Side-chain requirements of a minibinder against 7-carboxy-7-deazaguanine synthase

The surface that the binder covers on its target, 7-carboxy-7-deazaguanine synthase from Nitrososphaerota, is built mostly from helices and mixes aromatic and aliphatic side chains with many polar and charged ones. The binder is a helical miniprotein of 75 residues. Every effect reported here rests on a computed assessment of a predicted interface, so neither structures nor outcomes are measured.

Target sequence: MNVRIFEVFTSVEGEGTLCGTKTLFVRLAGCPFSCFYCDTAEALPADSGVEYTLHDAQVLIKESLQEHTYKVNFTGGDPLMQHKSVALLAEYVQRQGVHTYLESSCFDSKRFSHVLPYFDYIKIEFKTPDSEFVRSNDYGTMYESTMQCLTNSVRADKTTYIKVVVSRRTTPEYMQRLVQDIYDVAAPNEISGFVIQPTYGVEEPSLESLLRMYDVIHSRYADVRIIPQLHKYLGAP

Starting binder sequence: METPEEGFERVRRALRSMGPEVRKFYRSLEPEEAEGFLELLSAGGSEEDIAELMRLTDSPRFRATLDRKRRAHRR

Structure prediction before any mutation:
């Protein structure tokens, strides 16, 4: 079994509720989307990166781990594009005594369920309708899948946080509808946080808009934060 | 062709259509069962389909019935 890996590197976690942790990033090739705000567009093609056997990928990860690495992030593209290999690599990482963290849009709930047993931390990212999937009109299927992945993650008692990337296009009205739907399937005590992530360098939202969306989410989830991509301010790659 | 907003609202309507009893049942399902159940709701599964599924207490029978109903709504 082979896996295509775009890059492997240690840095600081710059996003979400675990920001500031020493993290090994494993960026998988492939993503079904081309969102206008994506900052890793080089990894979107399924044929990007380098092909490894599973064994060689395990060696690469092992040799890249540093003293006191808190977690290994499986990211990409979207790691669910290679879900079978990712499951085996995540299991390997757990056997090394290191936490596993999944970064995915959760576009496919069956693939998500396949990897879920091998992850300690789950980021559920809800993409808004304004994310500009390249001429894709299958948003409803993705939204359904993301909701199912959220449900599955919280039922499995995983440490699950919710992230929404917001731009100038994102409205409080969309957020109100999204939060209502999320509240129906995940109680506040079933998630570890709700994160608003403003876009960086493209169609950045105003502070006023961010605070309005914060208030919408806070009505249901008191543990809501606006967290930019902190690694961009640290000069980390 | 369904726009992103139309897709968003279609799935929202399915989620909002669950009354308290259906939602309690949905939350009691195993992850794979819950996934199929929500897909059936989004595909327009009838109140009668949902009621039949909610009466099944045997997981293999529930899954087989759910799969049959999902296939019927894809056609």

In the starting model, the binder's first helix lays Phe8 against target Pro129, Tyr139, Tyr143 and Tyr174, while its charged residues meet target Arg177, Asp181 and Asp184. The second helix reaches target Thr151 and Arg155, and the third runs past target Ser109, Glu144 and Gln148. Each step makes one mutation in the working design, the best binder found up to that point, and is judged against it.

The first step, E30L, alters the loop between the binder's second and third helices, where Glu30 only grazes target Arg155. The modelled interface deteriorates, and the mutation is dropped. The variant cannot be placed reliably on the target, so its contacts are unknown. An acidic side chain may simply suit the neighbourhood of an arginine better than a hydrophobic one does.

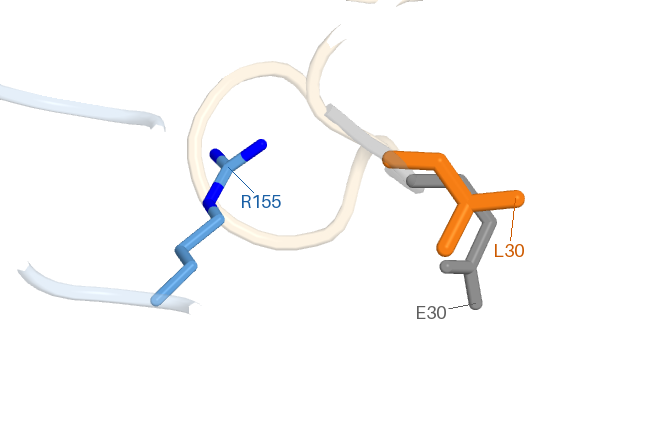
E30L is overlaid on the earlier pose near target Arg155, with the old side chain in gray, the new one in orange and the target in blue. In every panel, a dashed line is a polar contact in that particular model; the text follows the consensus of the predictions, so the two can differ.

R16V replaces an arginine of the binder's first helix that lies against target Gln180 and forms a salt bridge with target Asp184. The mutation is predicted to be deleterious, and Arg16 stays. No dependable binding geometry emerges. Valine is short, uncharged and poorly suited to helices, so it probably gives up the ion pair and may also unsettle the backbone.

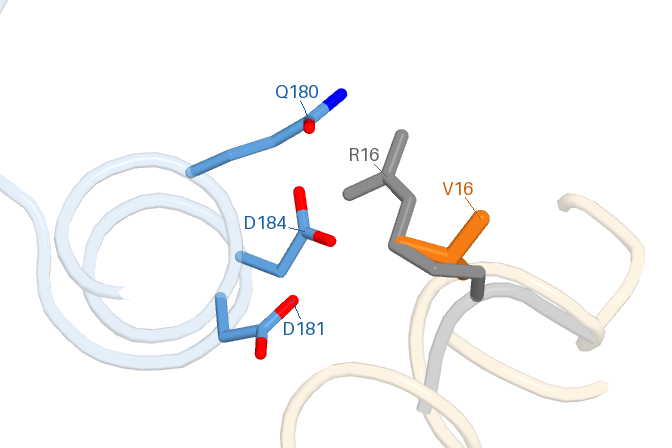
R16V is overlaid on the earlier pose beside target Gln180, Asp181 and Asp184.

A34S adds a hydroxyl group in the binder's third helix, where Ala34 has no persistent contact with the target. The modelled interface improves greatly, and the variant becomes the working design. Ser34 forms a hydrogen bond with target Gln148. Further along the helix, binder Glu35 gains a salt bridge with target Lys110, and binder Ser42 a hydrogen bond with target Glu144. A small polar group that pairs with the glutamine amide plausibly helps to seat this whole helix.

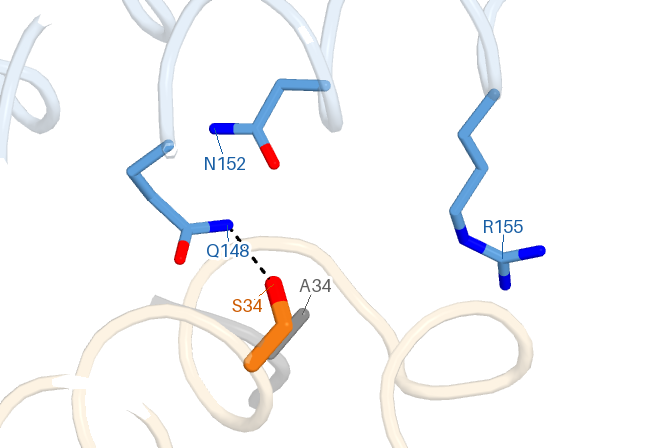
A34S is shown with target Gln148, Asn152 and Arg155.

S42T changes the binder serine that now shares a hydrogen bond with target Glu144. It is predicted to stabilize the complex and is carried forward alongside Ser34. Thr42 keeps the hydrogen bond and also packs against the glutamate, although binder Glu5 loses its hydrogen bond to target Tyr174. The likely advantage is that threonine retains the hydroxyl while its extra methyl group offers more surface for contact.

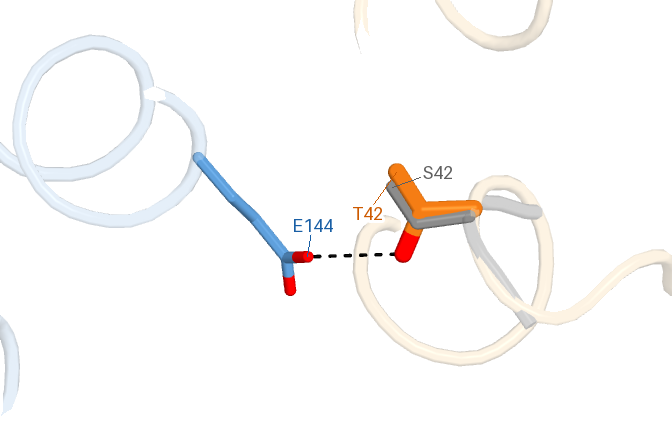
S42T is shown with target Glu144.

E39F puts an aromatic ring on the same helix, at a point where binder Glu39 makes only marginal contact with target Glu144. The modelled interface deteriorates, so the glutamate is retained. Phe39 engages Glu144 just as weakly, and the contacts do not explain the result. One possibility is that the ring is left exposed with no hydrophobic partner.

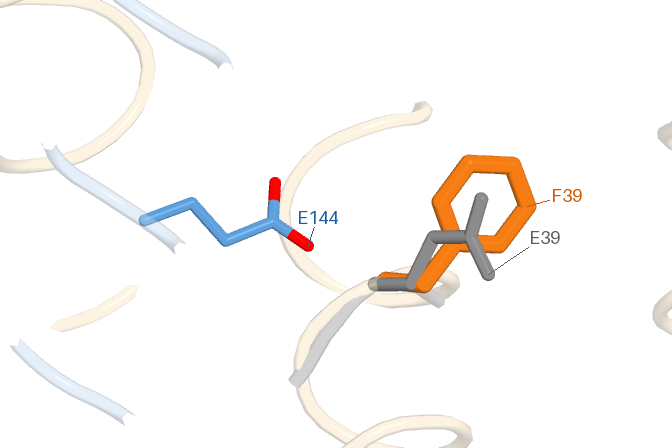
E39F is shown with target Glu144.

S34A removes the hydroxyl through which binder Ser34 bonds to target Gln148, this time with Thr42 present. The mutation is predicted to be strongly deleterious, and Ser34 is kept. The backbones of binder Ala34 and Glu35 now bond to Gln148, and binder Glu5 and Arg27 gain contacts with target Arg177 and Arg155, respectively. However, binder Tyr26 loses both its hydrogen bond and its packing with Gln148, and binder Glu30 loses a salt bridge it had by now formed with Arg155. Together with the earlier A34S step, this suggests that the serine organizes a polar network which backbone bonds cannot replace.

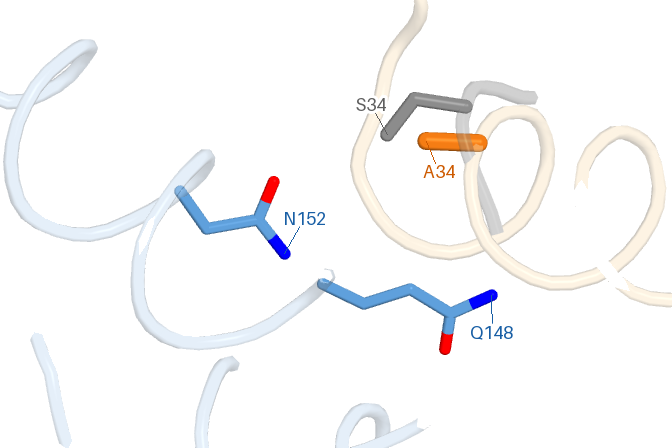
S34A is shown with target Gln148 and Asn152.

E35D shortens a side chain of the binder's third helix by one methylene group. Glu35 forms a hydrogen bond with target Ser109 and a salt bridge with target Lys110, and rests against both that lysine and target Gln148. The change is predicted to destabilize the complex severely and is discarded. The variant has no reliable position on the target. Aspartate may hold its charge too near the backbone to reach the same partners, and it is also less favorable in a helix.

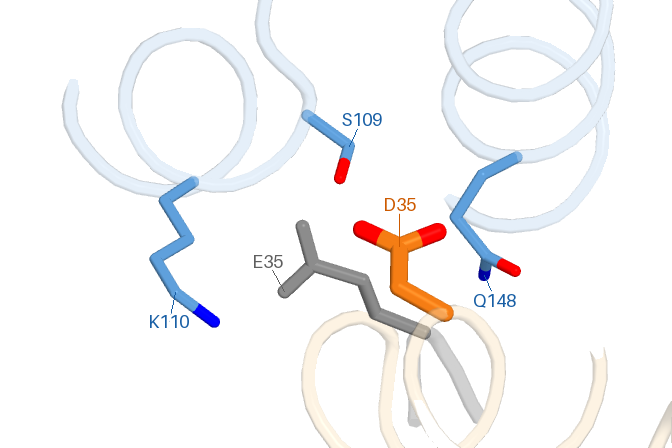
E35D is overlaid on the earlier pose beside target Ser109, Lys110 and Gln148.

P31L acts at the start of the binder's third helix, where Pro31 rests against target Asn152. The modelled interface deteriorates, and the proline stays. Leu31 still touches Asn152, and some contacts appear elsewhere, including one between binder Leu38 and target Gln148. Yet binder Ser28 and Glu30 lose their polar links to target Arg155, and binder Arg27 leaves target Val185 while gaining a backbone bond to Arg155. The rigid proline probably helps to shape the preceding loop around that arginine.

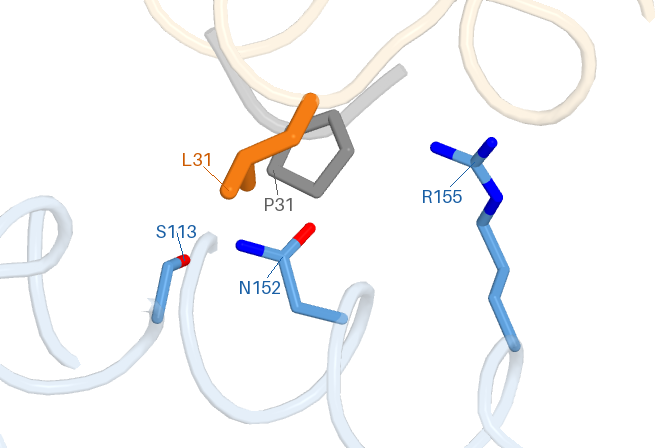
P31L is shown with target Ser113, Asn152 and Arg155.

E35A cuts binder Glu35 back to a methyl group, replacing the side chain that contacts target Ser109, Lys110 and Gln148. The mutation is predicted to be beneficial and joins Ser34 and Thr42 in the working design. Ala35 keeps only the packing against Gln148. Elsewhere, binder Glu5 gains a salt bridge with target Arg177, and binder Arg27 loses contact with target Val185. The glutamate's polar contacts are thus dispensable in the model, and their loss alone cannot account for the aspartate result. A reading that fits both variants is that this position rewards a helix-forming residue, whereas a charge held close to the backbone is costly.

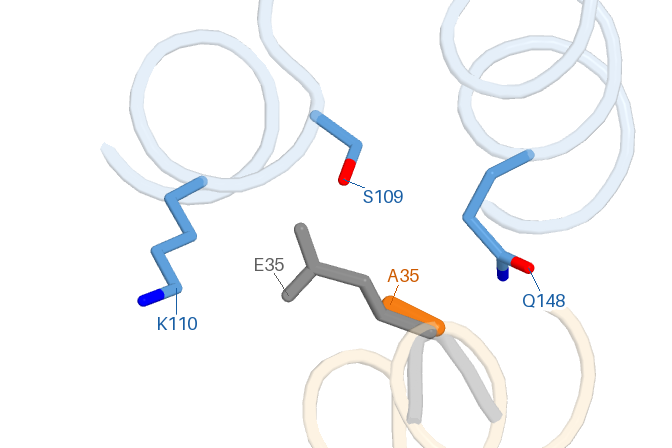
E35A is shown with target Ser109, Lys110 and Gln148.

D49E lengthens an acidic side chain in the binder's fourth helix, where Asp49 has no lasting contact with the target. The mutation is predicted to be neutral and is not adopted. Glu49 likewise finds no target partner, as might be expected of a conservative exchange away from the interface.

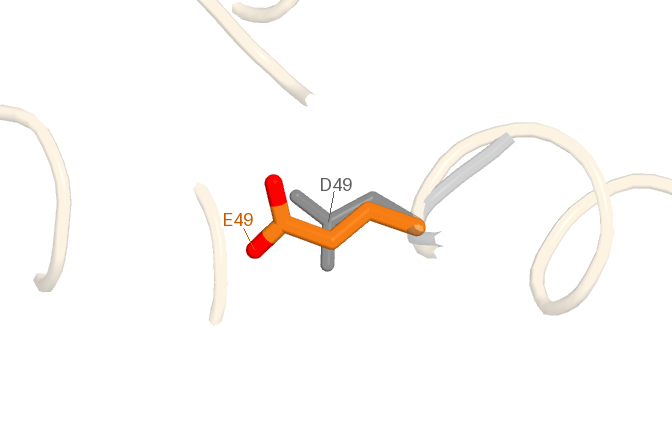
D49E is shown with no target residue near enough to be drawn.

P60A replaces a proline in a binder loop that does not engage the target. The modelled interface deteriorates, and Pro60 is retained. Ala60 does not engage the target either, so the contacts offer no explanation. The proline may act indirectly, by stiffening the loop and supporting the binder's fold.

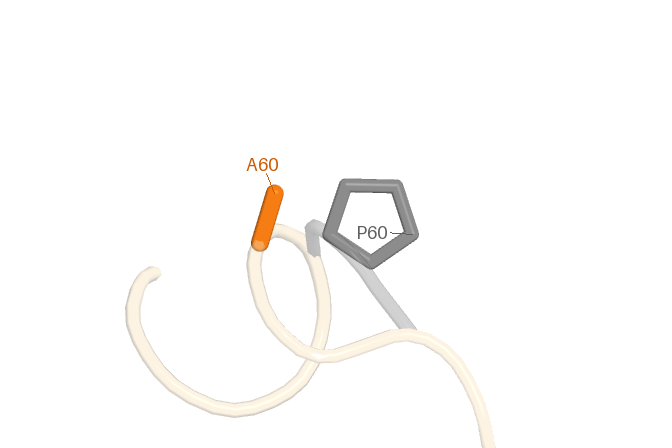
P60A is shown with no target residue within drawing range.

R71A removes a long, basic side chain from the binder's fifth helix, where Arg71 makes no consistent target contact. The modelled interface is essentially unchanged, and the working design stays as it is. Ala71 also lies clear of the target, and both residues are well suited to helices, which may explain the tolerance.

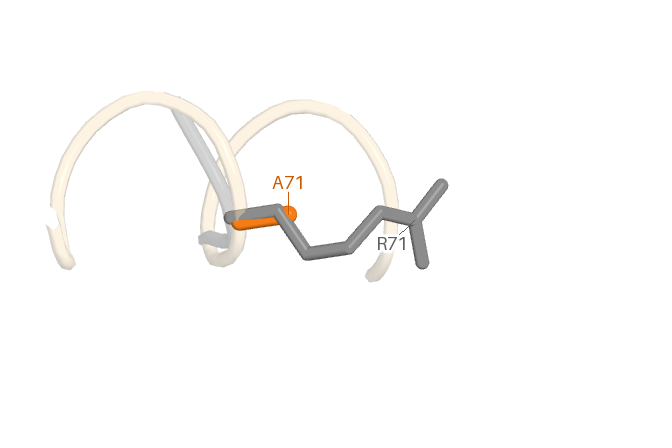
R71A is shown with no target residue close enough to appear.

R74A makes the same exchange in the binder's C-terminal tail, where Arg74 has no regular partner on the target. The predicted effect is neutral, and the mutation is not carried forward. Ala74 gains no contact, suggesting that this side chain has little bearing on the interface.

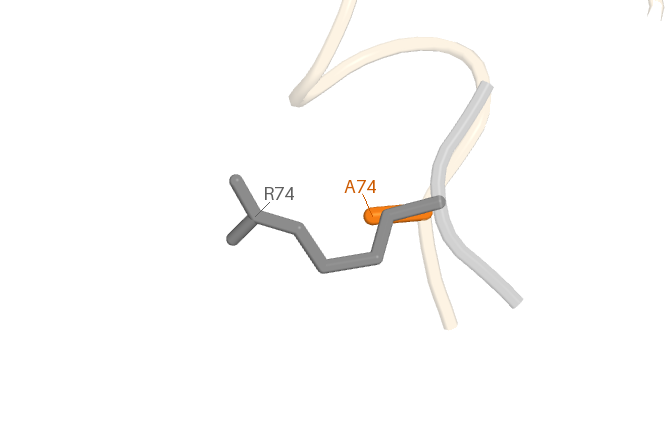
R74A is shown with no target residue nearby to draw.

G7L introduces a side chain into the binder's first helix, where Gly7 lightly touches target Gly140. The modelled interface deteriorates sharply, and the glycine is kept. The prediction settles on no trustworthy arrangement of the two chains. In the working design, the binder's neighbouring Phe8 and Val11 pack against this same stretch of the target, so a leucine here probably lacks room and forces the helices apart.

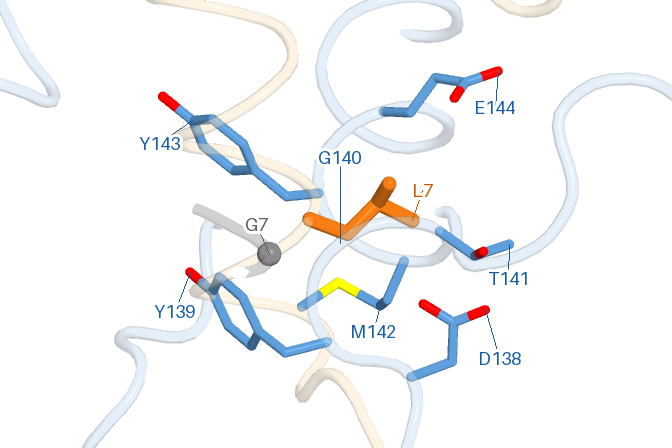
G7L is overlaid on the earlier pose beside the target segment from Asp138 to Glu144, including Gly140.

R16L returns to binder Arg16, which at this stage lies against target Gln180 and forms salt bridges with both target Asp181 and Asp184. The mutation is predicted to destabilize the complex greatly and is rejected. As with valine, the variant cannot be positioned with confidence. Because leucine forms helices readily, the two results point more to the missing charge and reach than to a disturbed backbone.

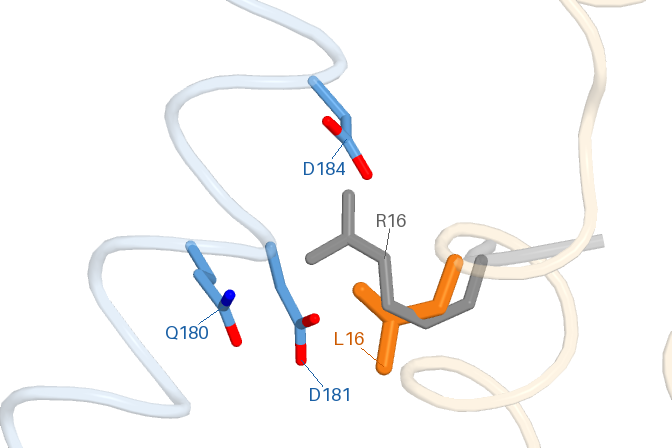
R16L is overlaid on the earlier pose beside target Gln180, Asp181 and Asp184.

E5H exchanges a glutamate near the start of the binder's first helix that forms a salt bridge with target Arg177. The predicted effect is strongly deleterious, so Glu5 remains. The placement of the variant is too uncertain for contacts to be assigned. Histidine carries no negative charge and presumably cannot stand in as the arginine's partner, although that salt bridge comes and goes in earlier models and may not be the whole explanation.

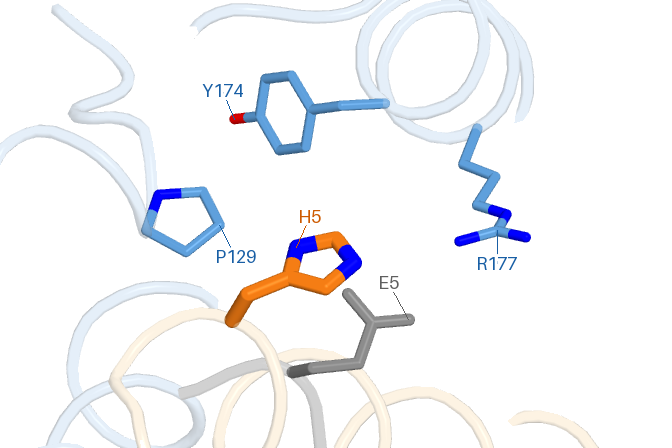
E5H is shown with target Pro129, Tyr174 and Arg177.

M1S alters the binder's N-terminus, where Met1 has no stable target contact in the working design. The modelled interface is about as good as before, and the mutation is not adopted. Ser1 just brushes target Asn137, while binder Arg23 loses its salt bridge with target Asp184. The terminal residue appears too peripheral to matter much.

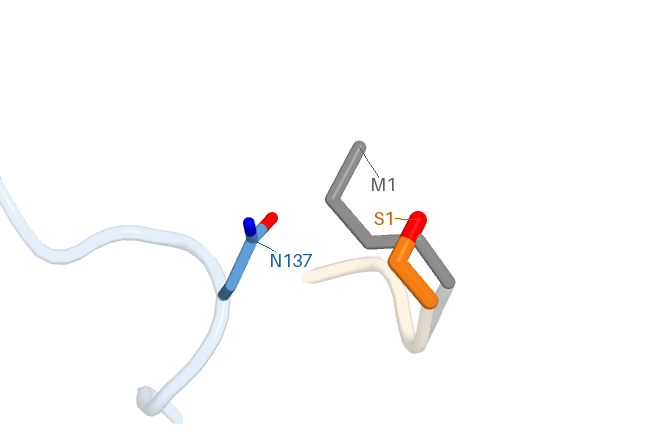
M1S is shown with target Asn137.

The best design overall is the one produced by the E35A step, which carries A34S, E35A and S42T, all in the third helix. Its modelled interface is greatly improved over the starting one and is predicted with confidence.

Final binder sequence: METPEEGFERVRRALRSMGPEVRKFYRSLEPEESAGFLELLTAGGSEEDIAELMRLTDSPRFRATLDRKRRAHRR

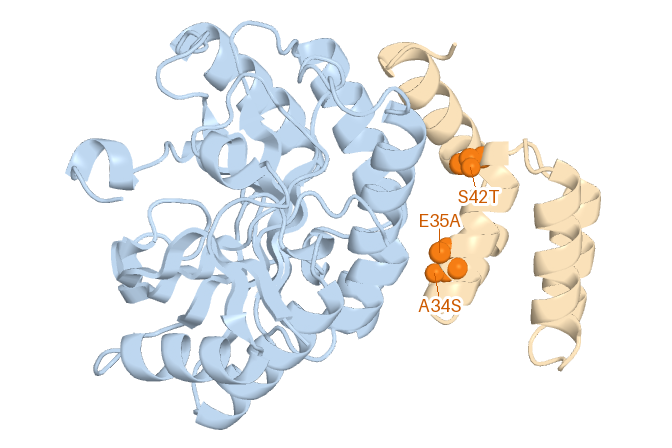
The final complex is shown with the target in pale blue, the binder in pale orange and the side chains that differ from the start as orange spheres.

Taken together, the predictions favor a binder whose first helix combines close hydrophobic packing with complementary charge. Binder Pro4, Phe8, Val11 and Leu15 cover a patch that includes target Pro129, Tyr139, Tyr143, Met147 and Tyr174, although their importance is inferred from contacts alone, since none is mutated. Beside them, glycine is much preferred to leucine at binder position 7, opposite target Gly140. Acidic side chains at binder positions 5 and 9 meet target Arg177, and arginines at binder positions 12, 16 and 23 meet the acidic pair of target Asp181 and Asp184. Of these charges, Glu5 and Arg16 have direct support from mutation.

Along the third helix, the predictions favor small side chains: serine at binder position 34 to bond with target Gln148 alongside binder Tyr26, alanine at 35 to pack against the same glutamine, and threonine at 42 to bond with and rest against target Glu144. They also favor keeping binder Glu30 and Pro31 near target Arg155 and Asn152, and binder Pro60 away from the interface. They disfavor hydrophobic replacements for the charged residues at binder positions 16, 30 and 39, histidine at 5, aspartate at 35 and bulk at 7. The mutations tried at binder positions 1, 49, 71 and 74 make little predicted difference.